The target is the hydrogenase nickel incorporation protein HybF, from an unclassified member of the Actinomycetota.

Target sequence: MHEIGITQGIIDRAREAAVQNGAERITEVHIVITPVADFTEDALQMFFTMLTEDDDLFRGAVLHADHRPVAATCQECGDEFSVEAPGPTCPKCGSFNVRLDPEAPMVQLTDVIIDEG

Starting nanobody, numbered sequentially along the chain: QVQLVESGGGPVEAGGSLRLSCAASGRTSSIKAMAWFRQAPGKEREFLSVLYWRSGSTSIADSVKGRFTMSRDPAKITVYLQMNGLKPEDTAVYYCAAARKIIVGGGYTAKVFDDWGQGTQVTVSS

The predicted pose of the binder on its target:
């Protein structure tokens, strides 16, 4: 299950950033998820909880996901548009032959919140 | 809360320079990063530069790299944007922003910044 590895990678990057900034606690971890992902936010939430449950740095931490659209090109008519959900069809011609931006990530860590204010 | 006040905008000839300032007040100890954005009429806010407060390091958008430089005065909780080689397409309202969170990676959208100034107009004449 590659979701576990993706989630662990997010946790590792969040820890590195927080520690470099002198954090004693991480209270929130913020990610972007795109339609390129073939898994759900719920899966990431479940693995985040599991992988952090015995980690004092992340005790009580919440994972927040923002769903972001991805640029796409219709392979039939050449129209360019934004896709907000998996399984897109071209808004101009109705084709399902759509190419998502190959540079778009499935998930990306954007920010962490450390220590209460 | 944090209050941000920009200054230093105004008219300038193409090829000229300006230095913008943004002074922070209020609960400034919570600031983790400060940034400059701009917004031209009819366009979305565009990220220009971010400064990470603890390290003092900066990142700058490719569109203005080599012309704009961000810096700080740590004694005053003030950041600056030095703008050189100004072009008419740099005409915009320039905004200062602050984040109380640690920003990771290169996704510098307006959404990750918590506090905003009122903006200062920069107008570059041809």
């Amino acid at each position: 299950m590659h979701e576990i590895g993706i989630t662990q990678g997010i946790i590792d990057r969040a820890r590195e950033a927080a520690v470099q900034n002198g954090a004693e606690r991480i209270t929130e971890v913020h990610i972007v998820i795109t339609p390129v992902a073939d898994f759900t936010e719920d899966a990431l939430q479940m693995f985040f909880t599991m992988l952090t449950e015995d980690d004092d740095l992340f005790r009580g931490a919440v994972l927040h996901a923002d769903h972001r659209p991805v640029a796409a090109t219709c392979q039939e008519c050449g129209d360019e548009f934004s896709v907000e959900a998996p399984g897109p069809t071209c808004p101009k011609c109705g084709s399902f032959n759509v190419r998502l931006d190959p540079e778009a990530p499935m998930v990306q860590l954007t920010d962490v919140i450390i220590d209460e204010g | 809360q944090v209050q941000l006040v920009e200054s230093g905008g105004g008219p300038v000839e193409a090829g000229g320079s300006l230095r913008l300032s943004c002074a922070a007040s209020g609960r400034t100890s919570s600031i983790k990063a400060m940034a400059w954005f701009r917004q031209a009429p009819g366009k979305e806010r565009e990220f220009l530069s971010v400064l990470y407060w603890r390290s003092g390091s900066t990142s700058i958008a490719d569109s203005v790299k080599g012309r704009f430089t961000m810096s700080r005065d740590p004694a005053k909780i003030t950041v600056y944007l030095q703008m050189n080689g100004l072009k008419p397409e740099d005409t915009a309202v320039y905004y200062c922003a602050a984040a109380r969170k640690i920003i990771v990676g290169g996704g510098y959208t307006a959404k990750v910044f918590d506090d905003w100034g009122q903006g200062t107009q920069v107008t570059v004449s041809s």

All structures and effects on binding described here come from a prediction model, not from laboratory measurements.

The first design, Ile103Val + Val104Ile + Val112Met, all in CDR3, scores above the starting nanobody. Ile104 keeps the backbone hydrogen bond to target Thr110 and the contact with Leu109, and now also rests against Thr110. Binder Met112 reaches Thr110 too, where valine only grazed target Asp111, while position 103 stays marginal. Elsewhere, binder Ile102 picks up target Ala17, and binder Gly106 makes a backbone hydrogen bond to target Gln108. Longer hydrophobic side chains plausibly cover this strand better, though no single mutation can be credited. All three carry forward.

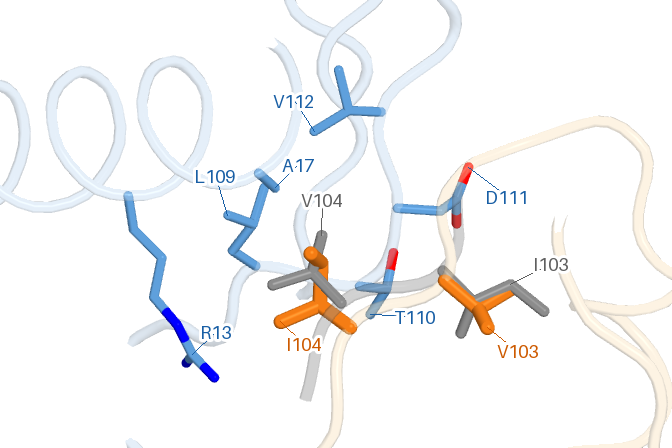
Val104Ile and Ile103Val near target Leu109, Thr110 and Asp111, with old side chains in gray, new ones in orange and target residues in blue. Each close-up shows one of several predicted models, with close polar atoms joined by dashes; the text goes by what most predictions agree on, which may be fewer bonds.

Gly107Leu, also in CDR3, comes out behind the best design so far in the prediction. The glycine only brushes target Gln108, and with leucine the model cannot place the nanobody reliably. Contacts therefore don't explain the loss, and Gly107 stays.

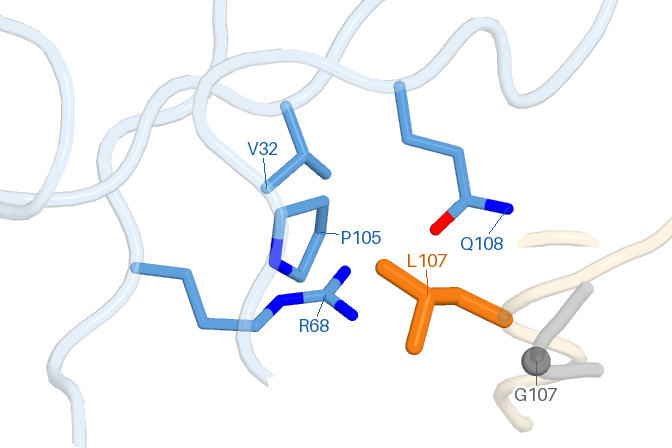
Gly107Leu with target Val32, Arg68 and Gln108.

Ile104Ser is strongly disfavored by the calculation. The isoleucine lies against target Leu109 and Thr110, and the serine design has no dependable binding mode. Serine could still offer the same backbone hydrogen bond, so the likely problem is the loss of nonpolar bulk, which covers Leu109 and may shield that bond from water.

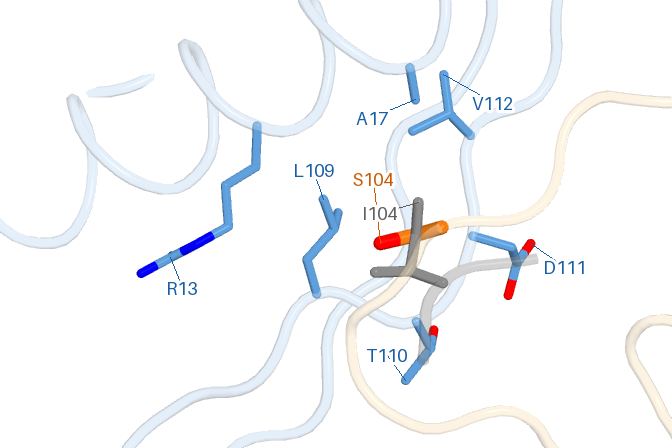
Ile104Ser with target Ala17, Leu109 and Thr110.

Ser30Asp + Gly105Val ranks far worse than the best design so far. Ser30, in CDR1, has no lasting contact with the target, and Gly105, in CDR3, only skims target Arg13 and Gln108. The new complex is too uncertain to interpret. A branched residue may restrict a loop that needs glycine's flexibility, but the added negative charge could also contribute.

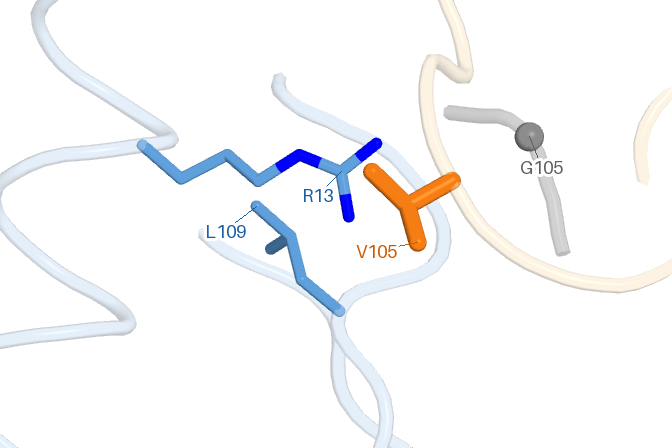
Gly105Val, overlaid on the earlier design's pose, beside target Arg13 and Leu109.

Lys32Pro + Lys101Asn + Ile104Ser is expected to reduce affinity sharply, and gives no trustworthy pose. It removes the side chain in CDR1 that forms a salt bridge with target Glu116, the lysine in CDR3 lying along target Asp111 and Ile113, and the isoleucine over target Leu109. Ile104Ser is already very costly alone, so this says little about either lysine.

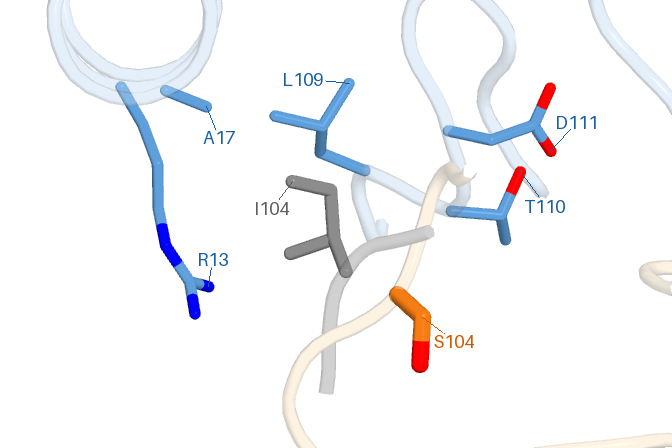
Ile104Ser, overlaid on the earlier design's pose, near target Leu109 and Thr110.

With Ile102Met + Ile104Asn, the design falls far behind in the prediction. Binder Ile102 sits between the target's helix (Ala17, Asn21) and strand (Val112, Ile114), with a backbone hydrogen bond to target Val112. Together with the bond from position 104, this resembles the pairing of two β-strands, a shape that isoleucine suits. The mutant cannot be docked with confidence. A polar residue at 104 is a likely cause, given the serine result, while methionine's share is unknown.

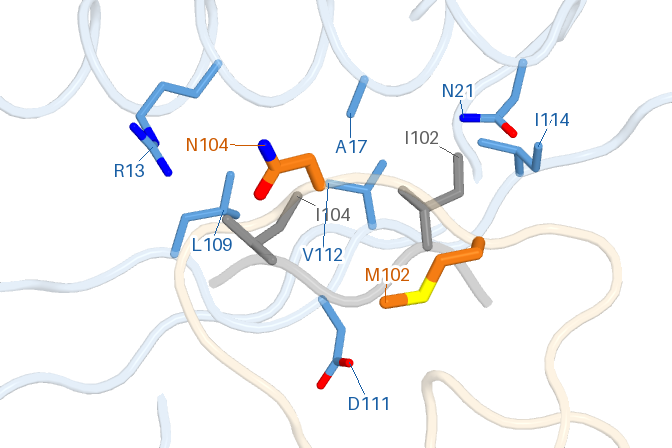
Ile104Asn and Ile102Met among target Ala17, Asn21, Leu109, Val112 and Ile114.

Arg54His + Lys101His + Gly107His scores well below the best design so far. Arg54, in CDR2, leans on target Asn21, Lys101 on target Asp111 and Ile113, and Gly107 is at the fringe. No reliable arrangement emerges with the histidines. Histidine is shorter than arginine or lysine and mostly neutral, so it may lack the reach and charge for this acidic surface, but the three effects cannot be separated.

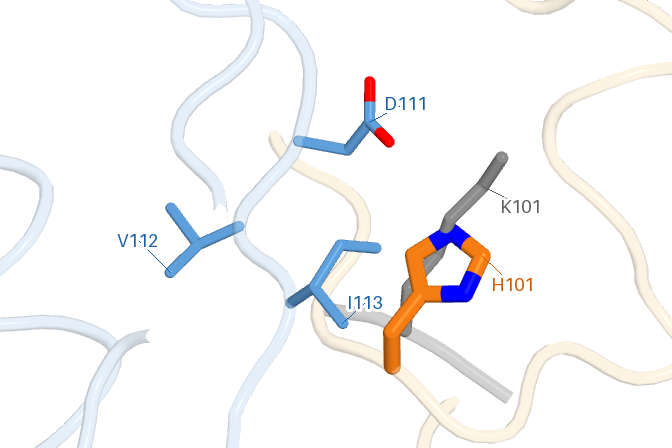
Lys101His with target Asp111, Val112 and Ile113.

The calculation also heavily disfavors Ser55Gly + Val103Ile + Ile104Ala, leaving the pose unresolved. Ser55, in CDR2, makes no steady contact, and position 103, which only grazes the target, returns to its starting residue. That makes Ile104Ala the main suspect. Alanine is nonpolar, but probably too small to cover target Leu109.

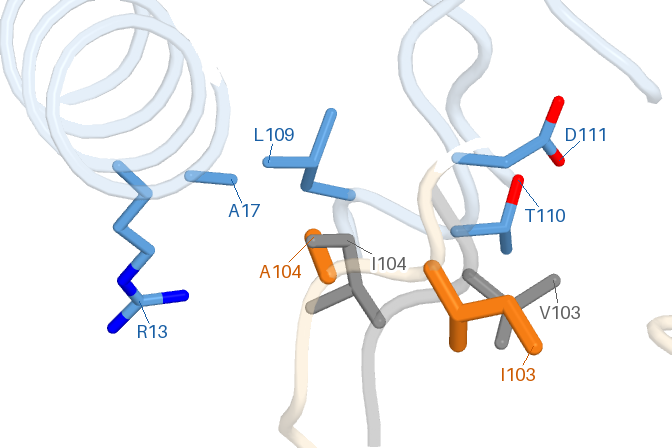
Ile104Ala and Val103Ile near target Leu109, Thr110 and Asp111.

Gly105Thr ranks worse than the best design so far, and the model no longer settles on a binding mode. The glycine hardly meets target Arg13 and Gln108, so lost contacts are an unlikely explanation. Threonine, like the valine tried here, is β-branched, and the loop may need a backbone shape or a tight clearance that neither allows.

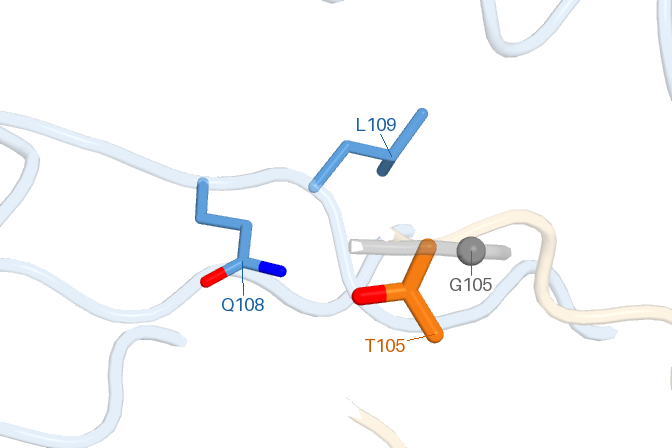
Gly105Thr, overlaid on the earlier design's pose, beside target Gln108 and Leu109.

Lys101Arg + Ile102Thr is expected to reduce affinity, and its placement on the target is uncertain. Arginine preserves the positive charge beside target Asp111. Threonine keeps isoleucine's branching but is smaller and brings a hydroxyl to the largely nonpolar site around target Ala17, Val112 and Ile114. That looks the more disruptive change, though this pair alone cannot show it.

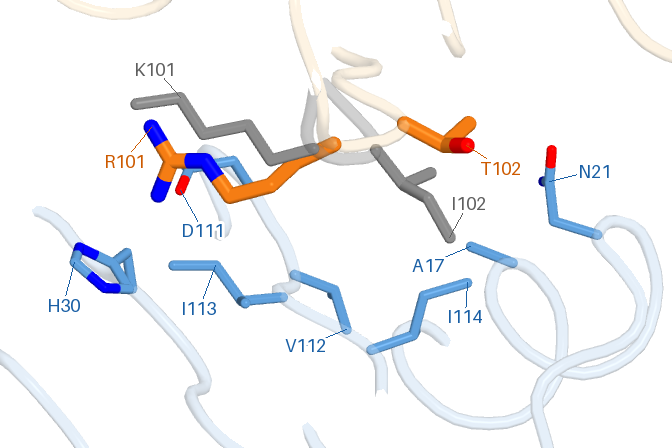
Ile102Thr and Lys101Arg, overlaid on the earlier design's pose, with target Ala17, Asp111, Val112, Ile113 and Ile114.

Gly105Trp + Gly106Tyr comes out behind in the prediction. Gly105 has only glancing contacts, while Gly106 hydrogen-bonds through its backbone to target Gln108. With two large aromatics in their place, the model finds no convincing complex. Crowding or lost loop flexibility could be responsible, and the best design so far remains the one from the first set of mutations.

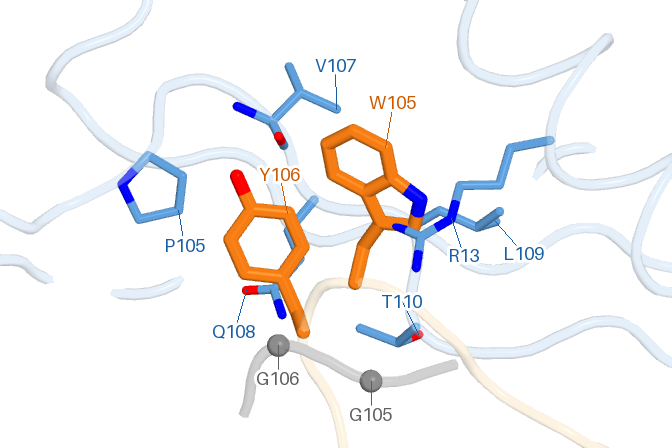
Gly106Tyr and Gly105Trp, overlaid on the earlier design's pose, near target Arg13, Gln108 and Leu109.

Lys101Arg by itself scores far above the best design so far. Arginine keeps lysine's contacts with target Asp111 and Ile113 and adds a salt bridge to Asp111, probably because its longer side chain and broad guanidinium group meet the carboxylate more easily. The loop adjusts too: binder Gly105 gains a backbone-to-backbone hydrogen bond with target Thr110, and Gly106 switches its bond from target Gln108 to Arg68. Binder Arg54 loses its contact with target Asn21. Arg101 carries forward, and its result points to Ile102Thr as the liability in the earlier pair.

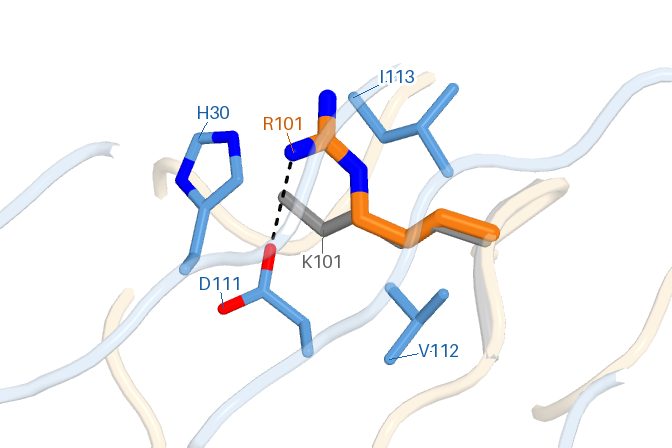
Lys101Arg with target His30, Asp111 and Ile113.

On this new background, Gly107Leu + Lys111Arg is favored by the calculation. Where glycine only brushed target Arg68, Leu107 nestles against target Val32, Gln108 and Thr110. Arg111, also in CDR3, keeps lysine's salt bridge to target Asp66. The recently gained hydrogen bonds from Gly105 and Gly106 disappear, but binder Lys32 now touches target Ile114, binder Ile104 reaches target Val112, and binder Met112 meets target Asp111.

The added packing seems to outweigh the lost bonds. Since Gly107Leu ranked worse earlier, its value apparently depends on context, perhaps on Arg101, Arg111 or both. Both mutations are kept.

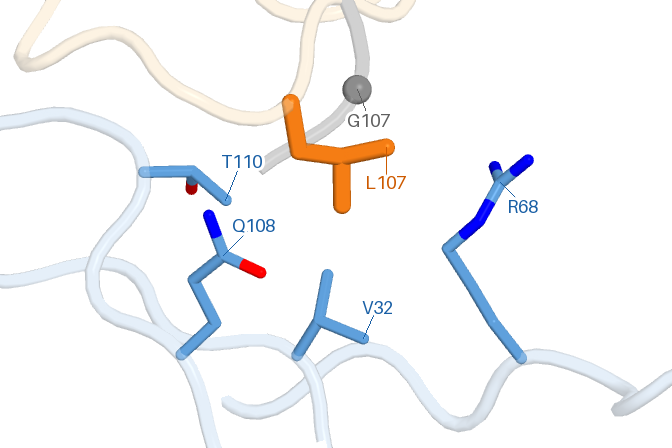
Gly107Leu with target Val32, Arg68, Gln108 and Thr110.

Thr109Pro + Met112Ser, both in CDR3, ranks far worse than the best design so far. Pro109 touches target Thr110, where threonine only skimmed target Arg68. Ser112 stays against target Asp111 and hydrogen-bonds to it, but gives up methionine's contact with Thr110. Binder Ile102 also loses its packing against target Val112, and Leu107 against Thr110. The new hydrogen bond seems poor compensation for that packing, although proline may also distort the loop.

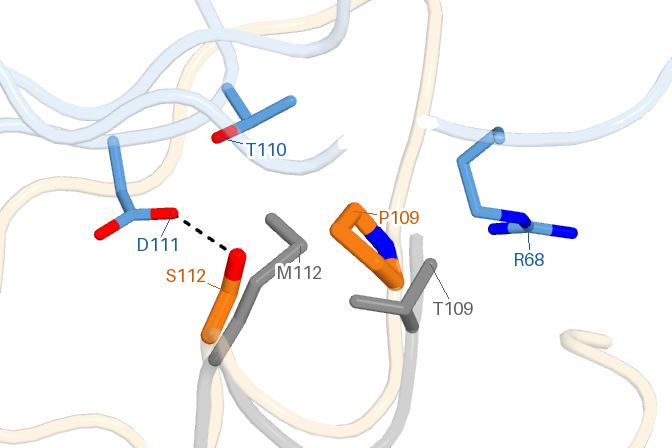
Met112Ser and Thr109Pro with target Arg68, Thr110 and Asp111.

Ile104Val + Leu107Pro + Arg111Ile is expected to reduce affinity greatly. Val104 keeps its backbone bond and its contacts with target Leu109 and Thr110, but falls short of target Val112. Pro107 trades leucine's packing for a backbone hydrogen bond to target Gln108. Ile111 cannot form the salt bridge to target Asp66 and only grazes Arg68. Binder Lys32 and Met112 lose target Ile114 and Asp111, respectively.

There are gains: binder Arg54 forms a salt bridge with target Glu116, and Gly105 and Gly106 make backbone hydrogen bonds to target Arg13 and Gln108. These apparently do not make up for the lost packing and charge pair.

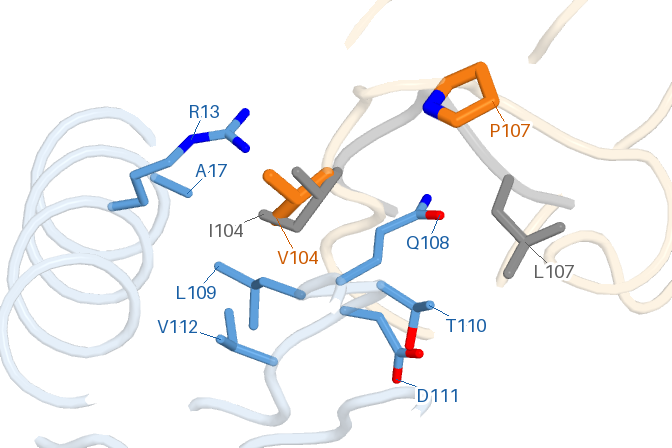
Ile104Val and Leu107Pro with target Gln108, Leu109, Thr110 and Val112.

The best design overall is the one reached with Gly107Leu + Lys111Arg. Relative to the start it carries Lys101Arg + Ile103Val + Val104Ile + Gly107Leu + Lys111Arg + Val112Met, and it ranks far better, with a confidently predicted interface.

Its sequence: QVQLVESGGGPVEAGGSLRLSCAASGRTSSIKAMAWFRQAPGKEREFLSVLYWRSGSTSIADSVKGRFTMSRDPAKITVYLQMNGLKPEDTAVYYCAAARRIVIGGLYTARMFDDWGQGTQVTVSS

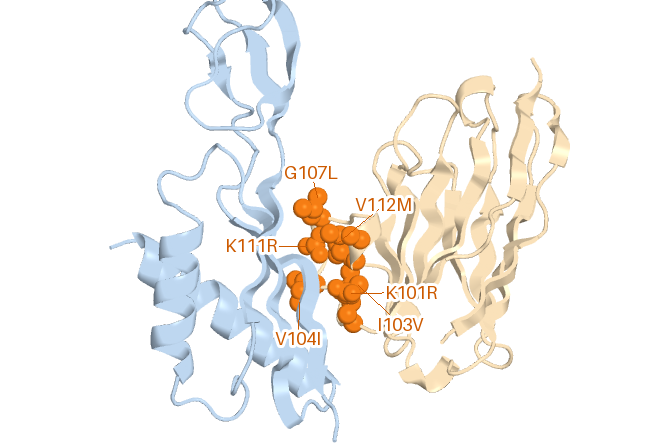
The final complex, with the target in pale blue, the nanobody in pale orange and the side chains that differ from the start as orange spheres.

For this target, the predictions favor a CDR3 that pairs backbone to backbone with target Thr110 and Val112 and covers that strand with sizeable hydrophobic side chains. Isoleucine at binder 102 bridges the target's helix and strand, and isoleucine at 104 covers target Leu109. Binder Met112 and, in the final context, Leu107 extend the packing around target Thr110.

Around that core, the predictions favor long, positive side chains facing the target's acidic residues. The clearest gain is binder Arg101 against target Asp111, with binder Arg111 against target Asp66 and binder Lys32 against target Glu116 in support. Binder Arg54 holds the helix at target Gln20 and Asn21.

The calculations argue against small or polar residues at binder 104 and probably 102, against branched or bulky replacements for Gly105, and against combinations that exchange packing or the Asp66 salt bridge for scattered hydrogen bonds.